The starting design is an 88-residue, three-helix minibinder directed at the antitermination factor NusG from Flavobacteriales.

Target sequence: MPWYVIYTKPKSEIKTAQRLEKIGVEVFCPVKNEIRQWSDRKKKFTVPLFTSYLFVRLEEKDRAIVFEVPGVNNYLFWLGQPAIVRDNEIDIIKKWVNDDAVEDIQLMHLKAGDRLIIKKGAFKDREAVVQKIGKRRCKLVLPTMGILLEAKLNEVCASENYRL

Starting binder: EDFFEKFEEFEDLLEEASEEEYEDLFYELEEFGEELQKYVEEEEEEVDEDDEEEKEELKELEDLLALAKITLFALQAILGMNIKFEKQ

Predicted structure:
């Protein structure tokens, strides 16, 4: 039974994953906790690690069932066919997201749109773009991977000098 | 069969690329991923389970294949996020 990749509506990845699970589809949608500033209060949110896509395990004959779920756009393709992810590749990705030390990355000074280099974890030495900045943490997008990450402001090395 | 060097070159191109160039890089990554997957699958059938160095080299190639696939999926998702999705 192969793994497939589904493109979803933005910001609905987790909800779509939950809906797929309710209809009996095995889903892999890794998440990280995000702390957002709302006025002077912090609120913890669960956010997806992969922007706009998630993994489902289905038999080929059952691939159409995902379209019954709101939030599903289409399968991602490789070589003209729905992309297949091998079981060991899913295991590798799970290891990456569980061992990801991005939450331990701290930023000295950053603005939205700044580029930085991740210093720890599975994404070490990858370039990321700052999406949002909080007081002690920021939200990062890995442009090549579409991954949303959360890092501490004082644990990153930026090419530009910004101060807290 | 210098897959690591070829992927590193791809990463360098992607870092410098504009959004206009992502589509071309996507198709290049597809071809690279196909070649890499075929090679990895052949090596998985041939690996000597008693040779720890050969097993470690295979694991590095498997990691590279997973990374290449994730990069491919990210590019496809980015292209869909930045442009209104049209029928394919």
């Amino acid at each position: 039974m192969p793994w497939y990749v589904i493109y979803t509506k933005p910001k609905s990845e987790i909800k779509t994953a939950q809906r797929l699970e309710k209809i009996g589809v095995e889903v892999f949608c890794p998440v990280k906790n995000e702390i957002r500033q709302w006025s002077d209060r912090k609120k913890k949110f669960t956010v997806p690690l992969f922007t706009s896509y998630l993994f489902v395990r289905l038999e080929e004959k059952d691939r159409a069932i995902v379209f019954e779920v709101p939030g599903v756009n289409n399968y991602l393709f490789w070589l003209g066919q729905p992309a297949i992810v091998r079981d060991n590749e899913i295991d590798i990705i799970k290891k990456w997201v569980n061992d990801d030390a991005v939450e331990d990355i701290q930023l000295m000074h950053l603005k939205a749109g700044d580029r930085l280099i991740i210093k720890k974890g599975a994404f070490k030495d990858r370039e990321a773009v700052v999406q949002k900045i909080g007081k002690r943490r920021c939200k990062l997008v890995l442009p090549t991977m579409g991954i949303l990450l959360e890092a501490k402001l004082n644990e990153v090395c930026a090419s530009e000098n910004y101060r807290l | 069969e210098d897959f690591f060097e070829k992927f590193e070159e791809f990463e360098d191109l992607l870092e410098e690329a504009s959004e206009e160039e992502y589509e071309d890089l996507f198709y290049e990554l597809e071809e690279f991923g196909e070649e890499l997957q075929k090679y990895v699958e052949e090596e998985e059938e041939e690996v000597d389970e008693d040779d720890e160095e050969e097993k470690e080299e295979l694991k590095e190639l498997e990691d590279l294949l997973a990374l290449a696939k994730i990069t491919l999926f990210a590019l496809q998702a980015i292209l869909g996020m930045n442009i209104k999705f049209e029928k394919q």

Helix 3 lies across a hydrophobic face of NusG, setting the binder's F73 among the target's V5, Y53, F55, L76, A83 and V85. Helix 2 meets the target loop bearing W78 and L79, while helix 1 makes a peripheral salt bridge. All structures and changes in binding described here are predictions, not measurements. Each mutant is compared with its parent, the best design so far.

The first mutant carries the binder changes E8Y, E34Y, A74D and F85Y. Originally E8 has no steady partner, E34 rests on target L79, and A74 and F85 only graze NusG. The mutant is predicted to bind more tightly and becomes the parent. Y8 lies against the target's R137, K139 and E150 and hydrogen-bonds to its C138 backbone, while D74 hydrogen-bonds to target Y53. Y34 keeps the old contact, and Y85 remains marginal. The new anchors at 8 and 74 probably help, though neither is tested alone.

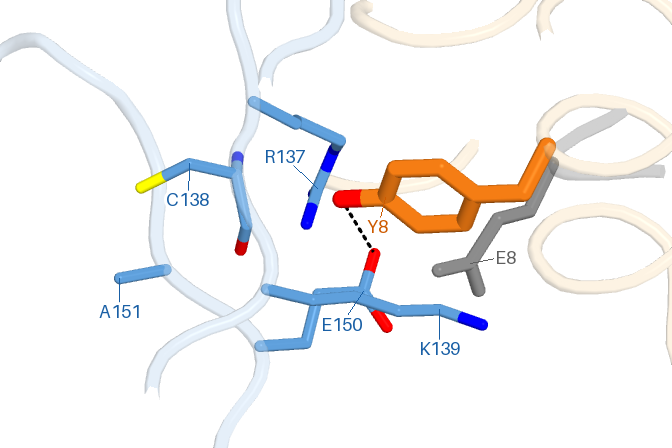
E8Y near target R137, K139 and E150, with the old binder overlaid on the new pose (old side chain gray, new one orange, target residues blue). Here and below, any dashes link polar atoms that lie close in one sampled model; only those that persist from model to model count as bonds in the text.

In the next mutant, L29V alters a residue with no lasting target contact, and D63E lengthens an acid that hydrogen-bonds to target W96. This pair is predicted to bind more tightly, and both changes are carried forward. E63 touches target I92 and forms a salt bridge with target K152, plausibly because the extra methylene extends its reach.

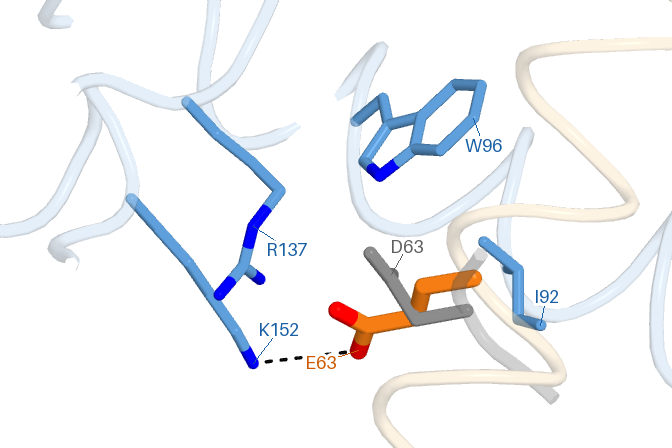
D63E with target I92, W96 and K152.

Q37Y replaces a glutamine lying against target W78, and E63T removes the acid just introduced. Predicted binding is about the same, so the parent stays. Y37 still meets target W78, and T63 keeps target I92 but loses the salt bridge. Either that bridge matters little, or new contacts from the binder's M81 and Y85 compensate.

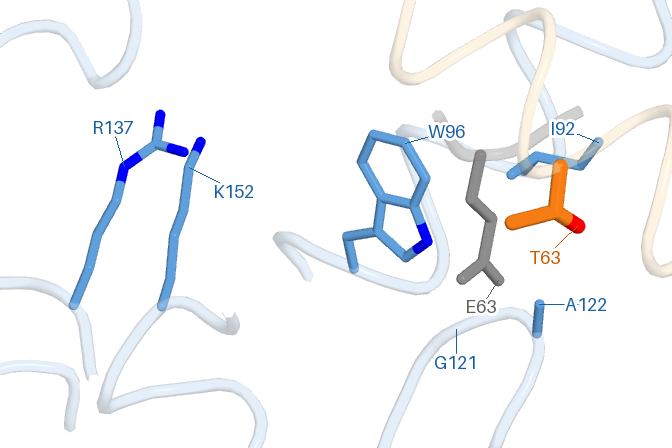
E63T beside target I92, W96 and K152.

Y34M, E62D, I70M and G80E come together. In the parent, Y34 touches target L79, I70 sits against target F50 and I93, and E62 and G80 hardly reach NusG. The combination is predicted to bind far more weakly. M70 trades target F50 for Y53, M34 keeps its partner, D62 pairs with target R86, and E80 meets target Y7. Disturbed hydrophobic packing or the loss of a flexible loop glycine could outweigh the new salt bridge.

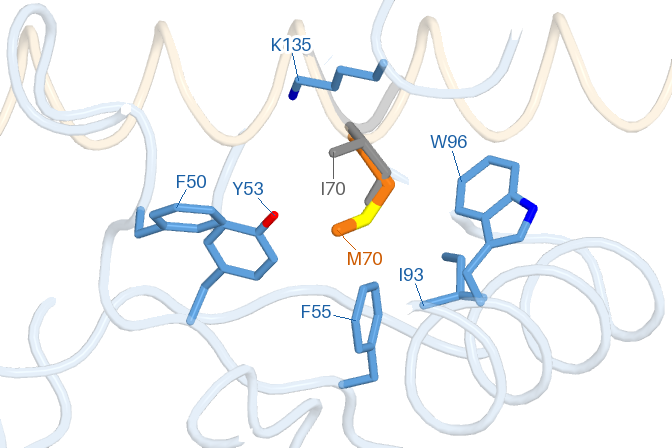
I70M among target F50, Y53 and I93.

Y8R replaces a ring spread over the target stretch from K132 to K139, and E41R reverses a charge at the fringe of target R86. Much weaker binding is predicted. The binder shifts, R8 finds no steady partner, and R41 sits near the like charge of target R86. Both arginines are placed at already basic surfaces, so repulsion is a likely cause.

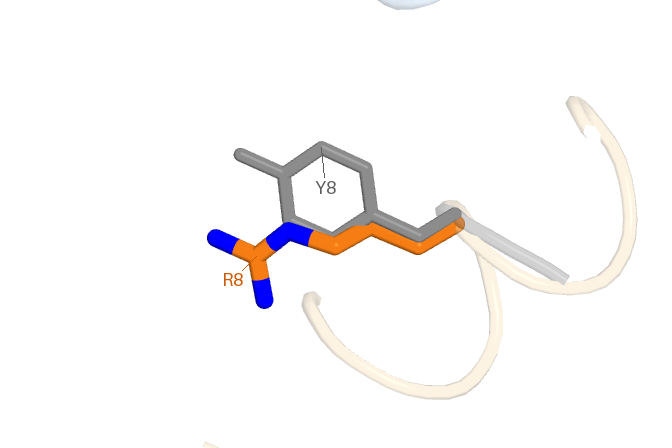
Y8R, with the old binder overlaid on the new pose.

Another mutant combines G33Y, Q37R, V40Y and L67I. Beforehand, Q37 touches target W78, G33 and V40 skim target W78 and R86 respectively, and L67 contacts target W96, K135 and R136. It is predicted to bind far more weakly. Y33 now meets target W78, which the binder's E30 no longer holds through its backbone. R37 and Y40 lack steady partners, and I67 retains only target W96. A ring in place of glycine may crowd the target loop.

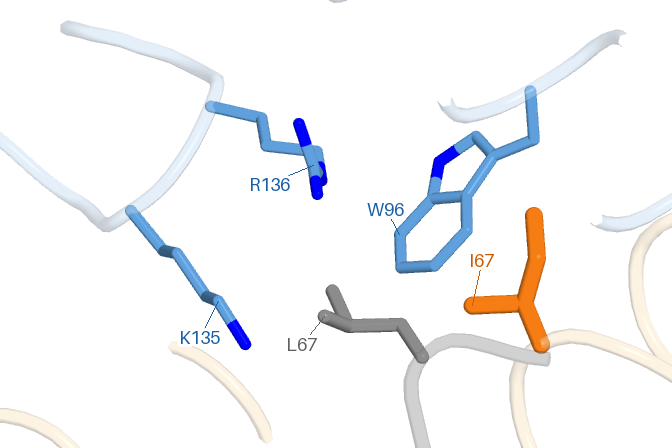
L67I with target W96, K135 and R136.

L65T alters a neighbor of target E89, while Q76L replaces an amide that touches target L76 and F77 and hydrogen-bonds to the latter's backbone. The result is a large predicted weakening. T65 makes only glancing contact, and the new leucine keeps target L76 alone. Its side chain cannot hydrogen-bond, which may explain part of the loss.

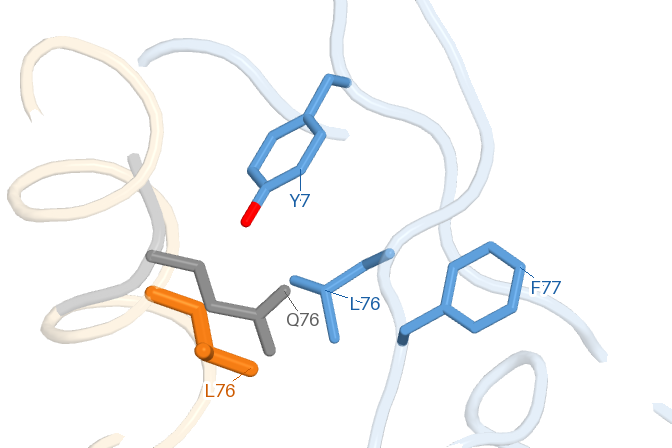
Q76L beside target Y7, L76 and F77.

F26M, E30F, E63D and K69E are tried next. F26 has no steady target partner, E30 hydrogen-bonds to target W78 and L79, and E63 pairs with target K152. K69 bonds to both the target's E89 side chain and its I84 backbone. This mutant is predicted to bind much more weakly. It cannot be placed reliably, so its contacts are unknown, but an acid at 69 would be expected to repel target E89.

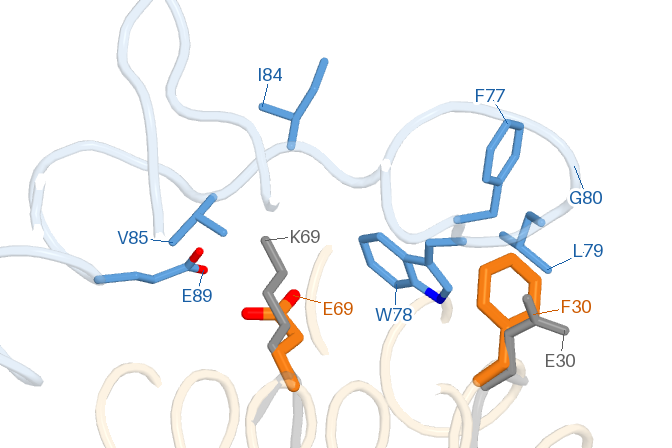
K69E and E30F overlaid on the parent's pose, near target W78, L79, I84 and E89.

The set F4L, E30P, L67R and F73L spans all three helices. F4 leans on target R137, E30 holds the target's W78 loop, L67 touches target W96, and F73 fills the hydrophobic patch. Binding is predicted to be far weaker, and no dependable arrangement emerges. Proline may distort helix 2 and leucine may underfill the patch, but there are no contacts to confirm either idea.

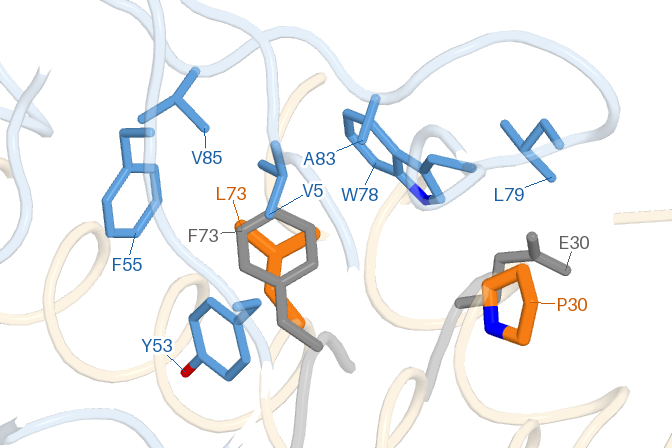
F73L and E30P overlaid on the parent's pose, with target V5, Y53, W78 and L79.

A66L enlarges a residue facing target E89, I92 and W96, and F73I replaces the ring in the hydrophobic patch. Together they give a mutant predicted to bind far more weakly. L66 adds target I93, whereas I73 loses target F55, A83 and V85 despite gaining a backbone hydrogen bond to target Y53. The shorter, branched side chain probably covers too little of the patch.

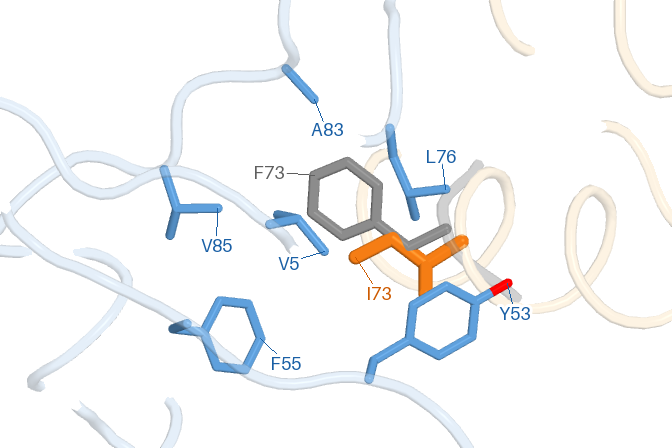
F73I among target Y53, F55, A83 and V85.

E11Q neutralizes an acid that touches target G134 and hydrogen-bonds to the target's K135 backbone, and L65V shortens the leucine beside target E89. The mutant is predicted to bind more weakly. The binder shifts, Q11 loses its hold, and V65 scarcely reaches its partner. Either change could be responsible, and valine, like threonine earlier, may be too short for position 65.

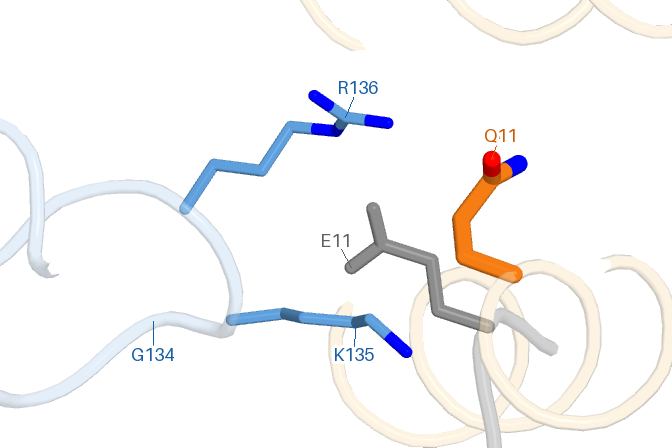
E11Q near target G134, K135 and R136.

A66L returns with A77V. The parent's A66 faces target E89, I92 and W96, while its A77 only brushes target Y7, T51 and S52. Predicted to bind more tightly, this mutant becomes the parent. L66 again adds target I93, and V77 settles against target Y7 and S52. Both larger side chains seem to fill spare room, although the binder's Y8 gives up some contacts. This also points to F73I as the likelier liability in the earlier pairing.

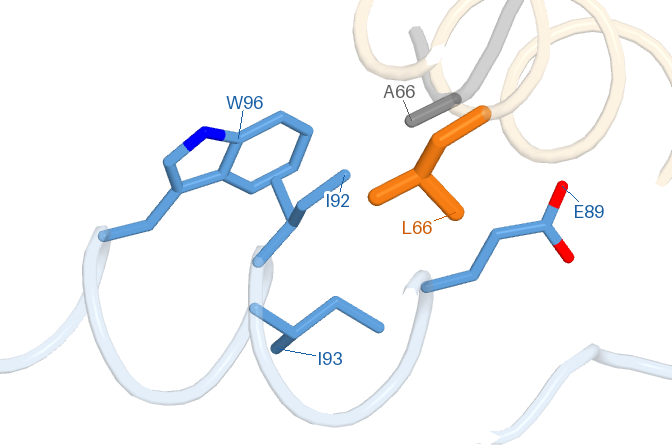
A66L with target E89, I92, I93 and W96.

E15Q, E16L, F73M and D74M follow. E15 and E16 have little or no contact with NusG, whereas F73 occupies the patch and D74 hydrogen-bonds to target Y53. The prediction is for much weaker binding, with no trustworthy placement of the binder. Losing the ring and the adjacent hydrogen bond together is a plausible cause.

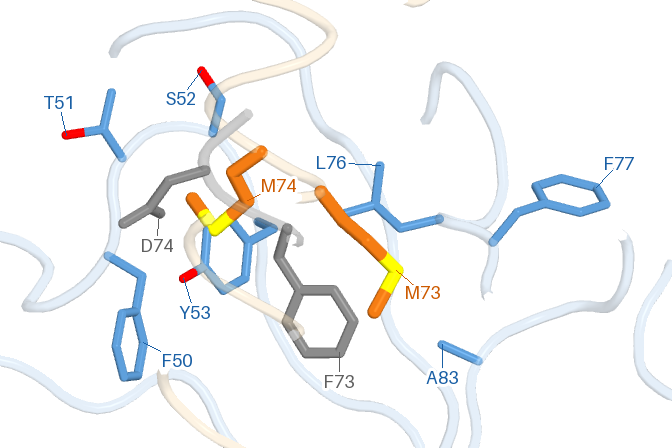
F73M and D74M overlaid on the parent's pose, near target Y53, L76 and A83.

I70L and F73L put leucines in place of the residue touching target F50 and W96 and of the central ring. This mutant is predicted to bind more weakly. L70 keeps both partners, but L73 loses target A83 and V85, and helix 2 loosens from target W78. Incomplete filling of the patch is again the likely reason.

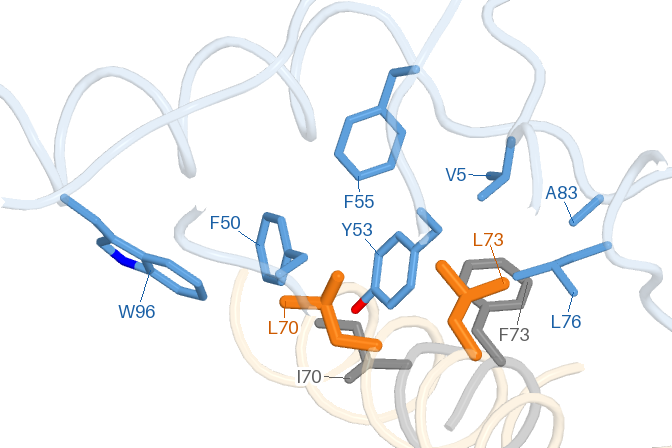
F73L and I70L among target F50, Y53, A83 and W96.

A further mutant carries G33N, E63I, D74P and M81I. In the parent, G33 skims target W78, E63 and D74 hydrogen-bond to target W96 and Y53 respectively, and M81 lies over target Y7, N74, L76 and F77. It is predicted to bind far more weakly. Its position is too uncertain to assign contacts, but isoleucine and proline cannot make those side-chain hydrogen bonds, and proline may also kink helix 3.

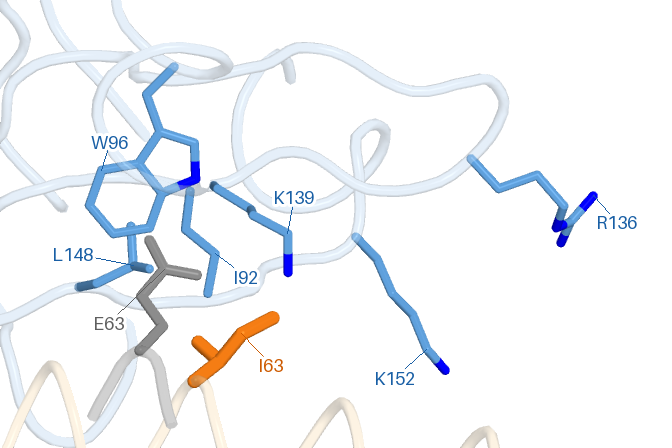
E63I with target I92, W96 and K152.

E20S, at a site with no steady target contact, is paired with I70L, at the residue against target F50 and W96. The mutant is predicted to bind about as tightly as the parent, which is retained. L70 keeps both partners and adds target Y53. Leucine thus appears acceptable here, suggesting that F73L caused the loss in the double-leucine mutant.

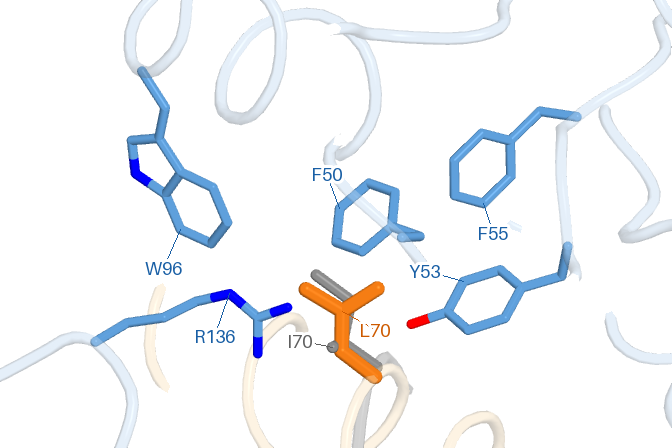
I70L beside target F50, Y53 and W96.

The best design is the mutant that gained A66L and A77V, having inherited E8Y, L29V, E34Y, D63E, A74D and F85Y. It is predicted to bind far more tightly than the starting design, through a confidently modelled interface.

Final binder: EDFFEKFYEFEDLLEEASEEEYEDLFYEVEEFGYELQKYVEEEEEEVDEDDEEEKEELKELEELLLLAKITLFDLQVILGMNIKYEKQ

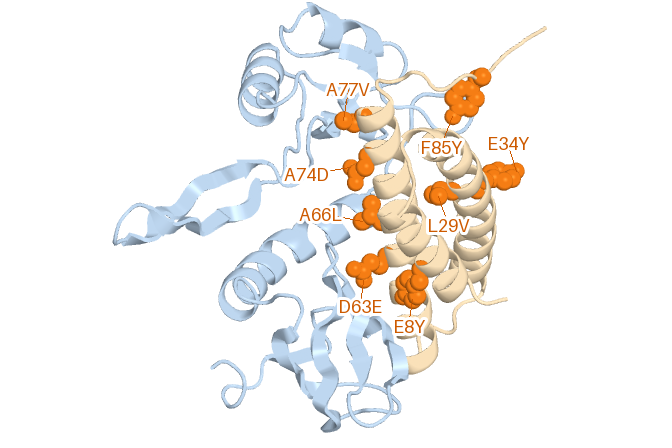
The final complex, with the target pale blue, the binder pale orange and side chains that differ from the start as orange spheres.

Against this target, the predictions favor a helix that closely fills the hydrophobic face. Binder position 73 suits phenylalanine, and every mutant replacing it is predicted to bind more weakly, though each has other changes too. Around it, the favored residues are leucine at 66 and valine at 77, which were gained together, leucine at 65 and 67, and isoleucine or leucine at 70.

Polar anchors border this core: binder K69 pairs with target E89, D74 with target Y53, Q76 with the target's F77 backbone, and E30 with the target's W78 loop. Tyrosine at binder position 8 appears to suit the basic strand around target R137, while position 63 seems to accept glutamate or threonine. Judging from combined changes, the predictions argue against shrinking the central ring, removing those anchors, putting proline in the contacting helices, adding bulk at binder G33, and facing the target's charged residues with like charges.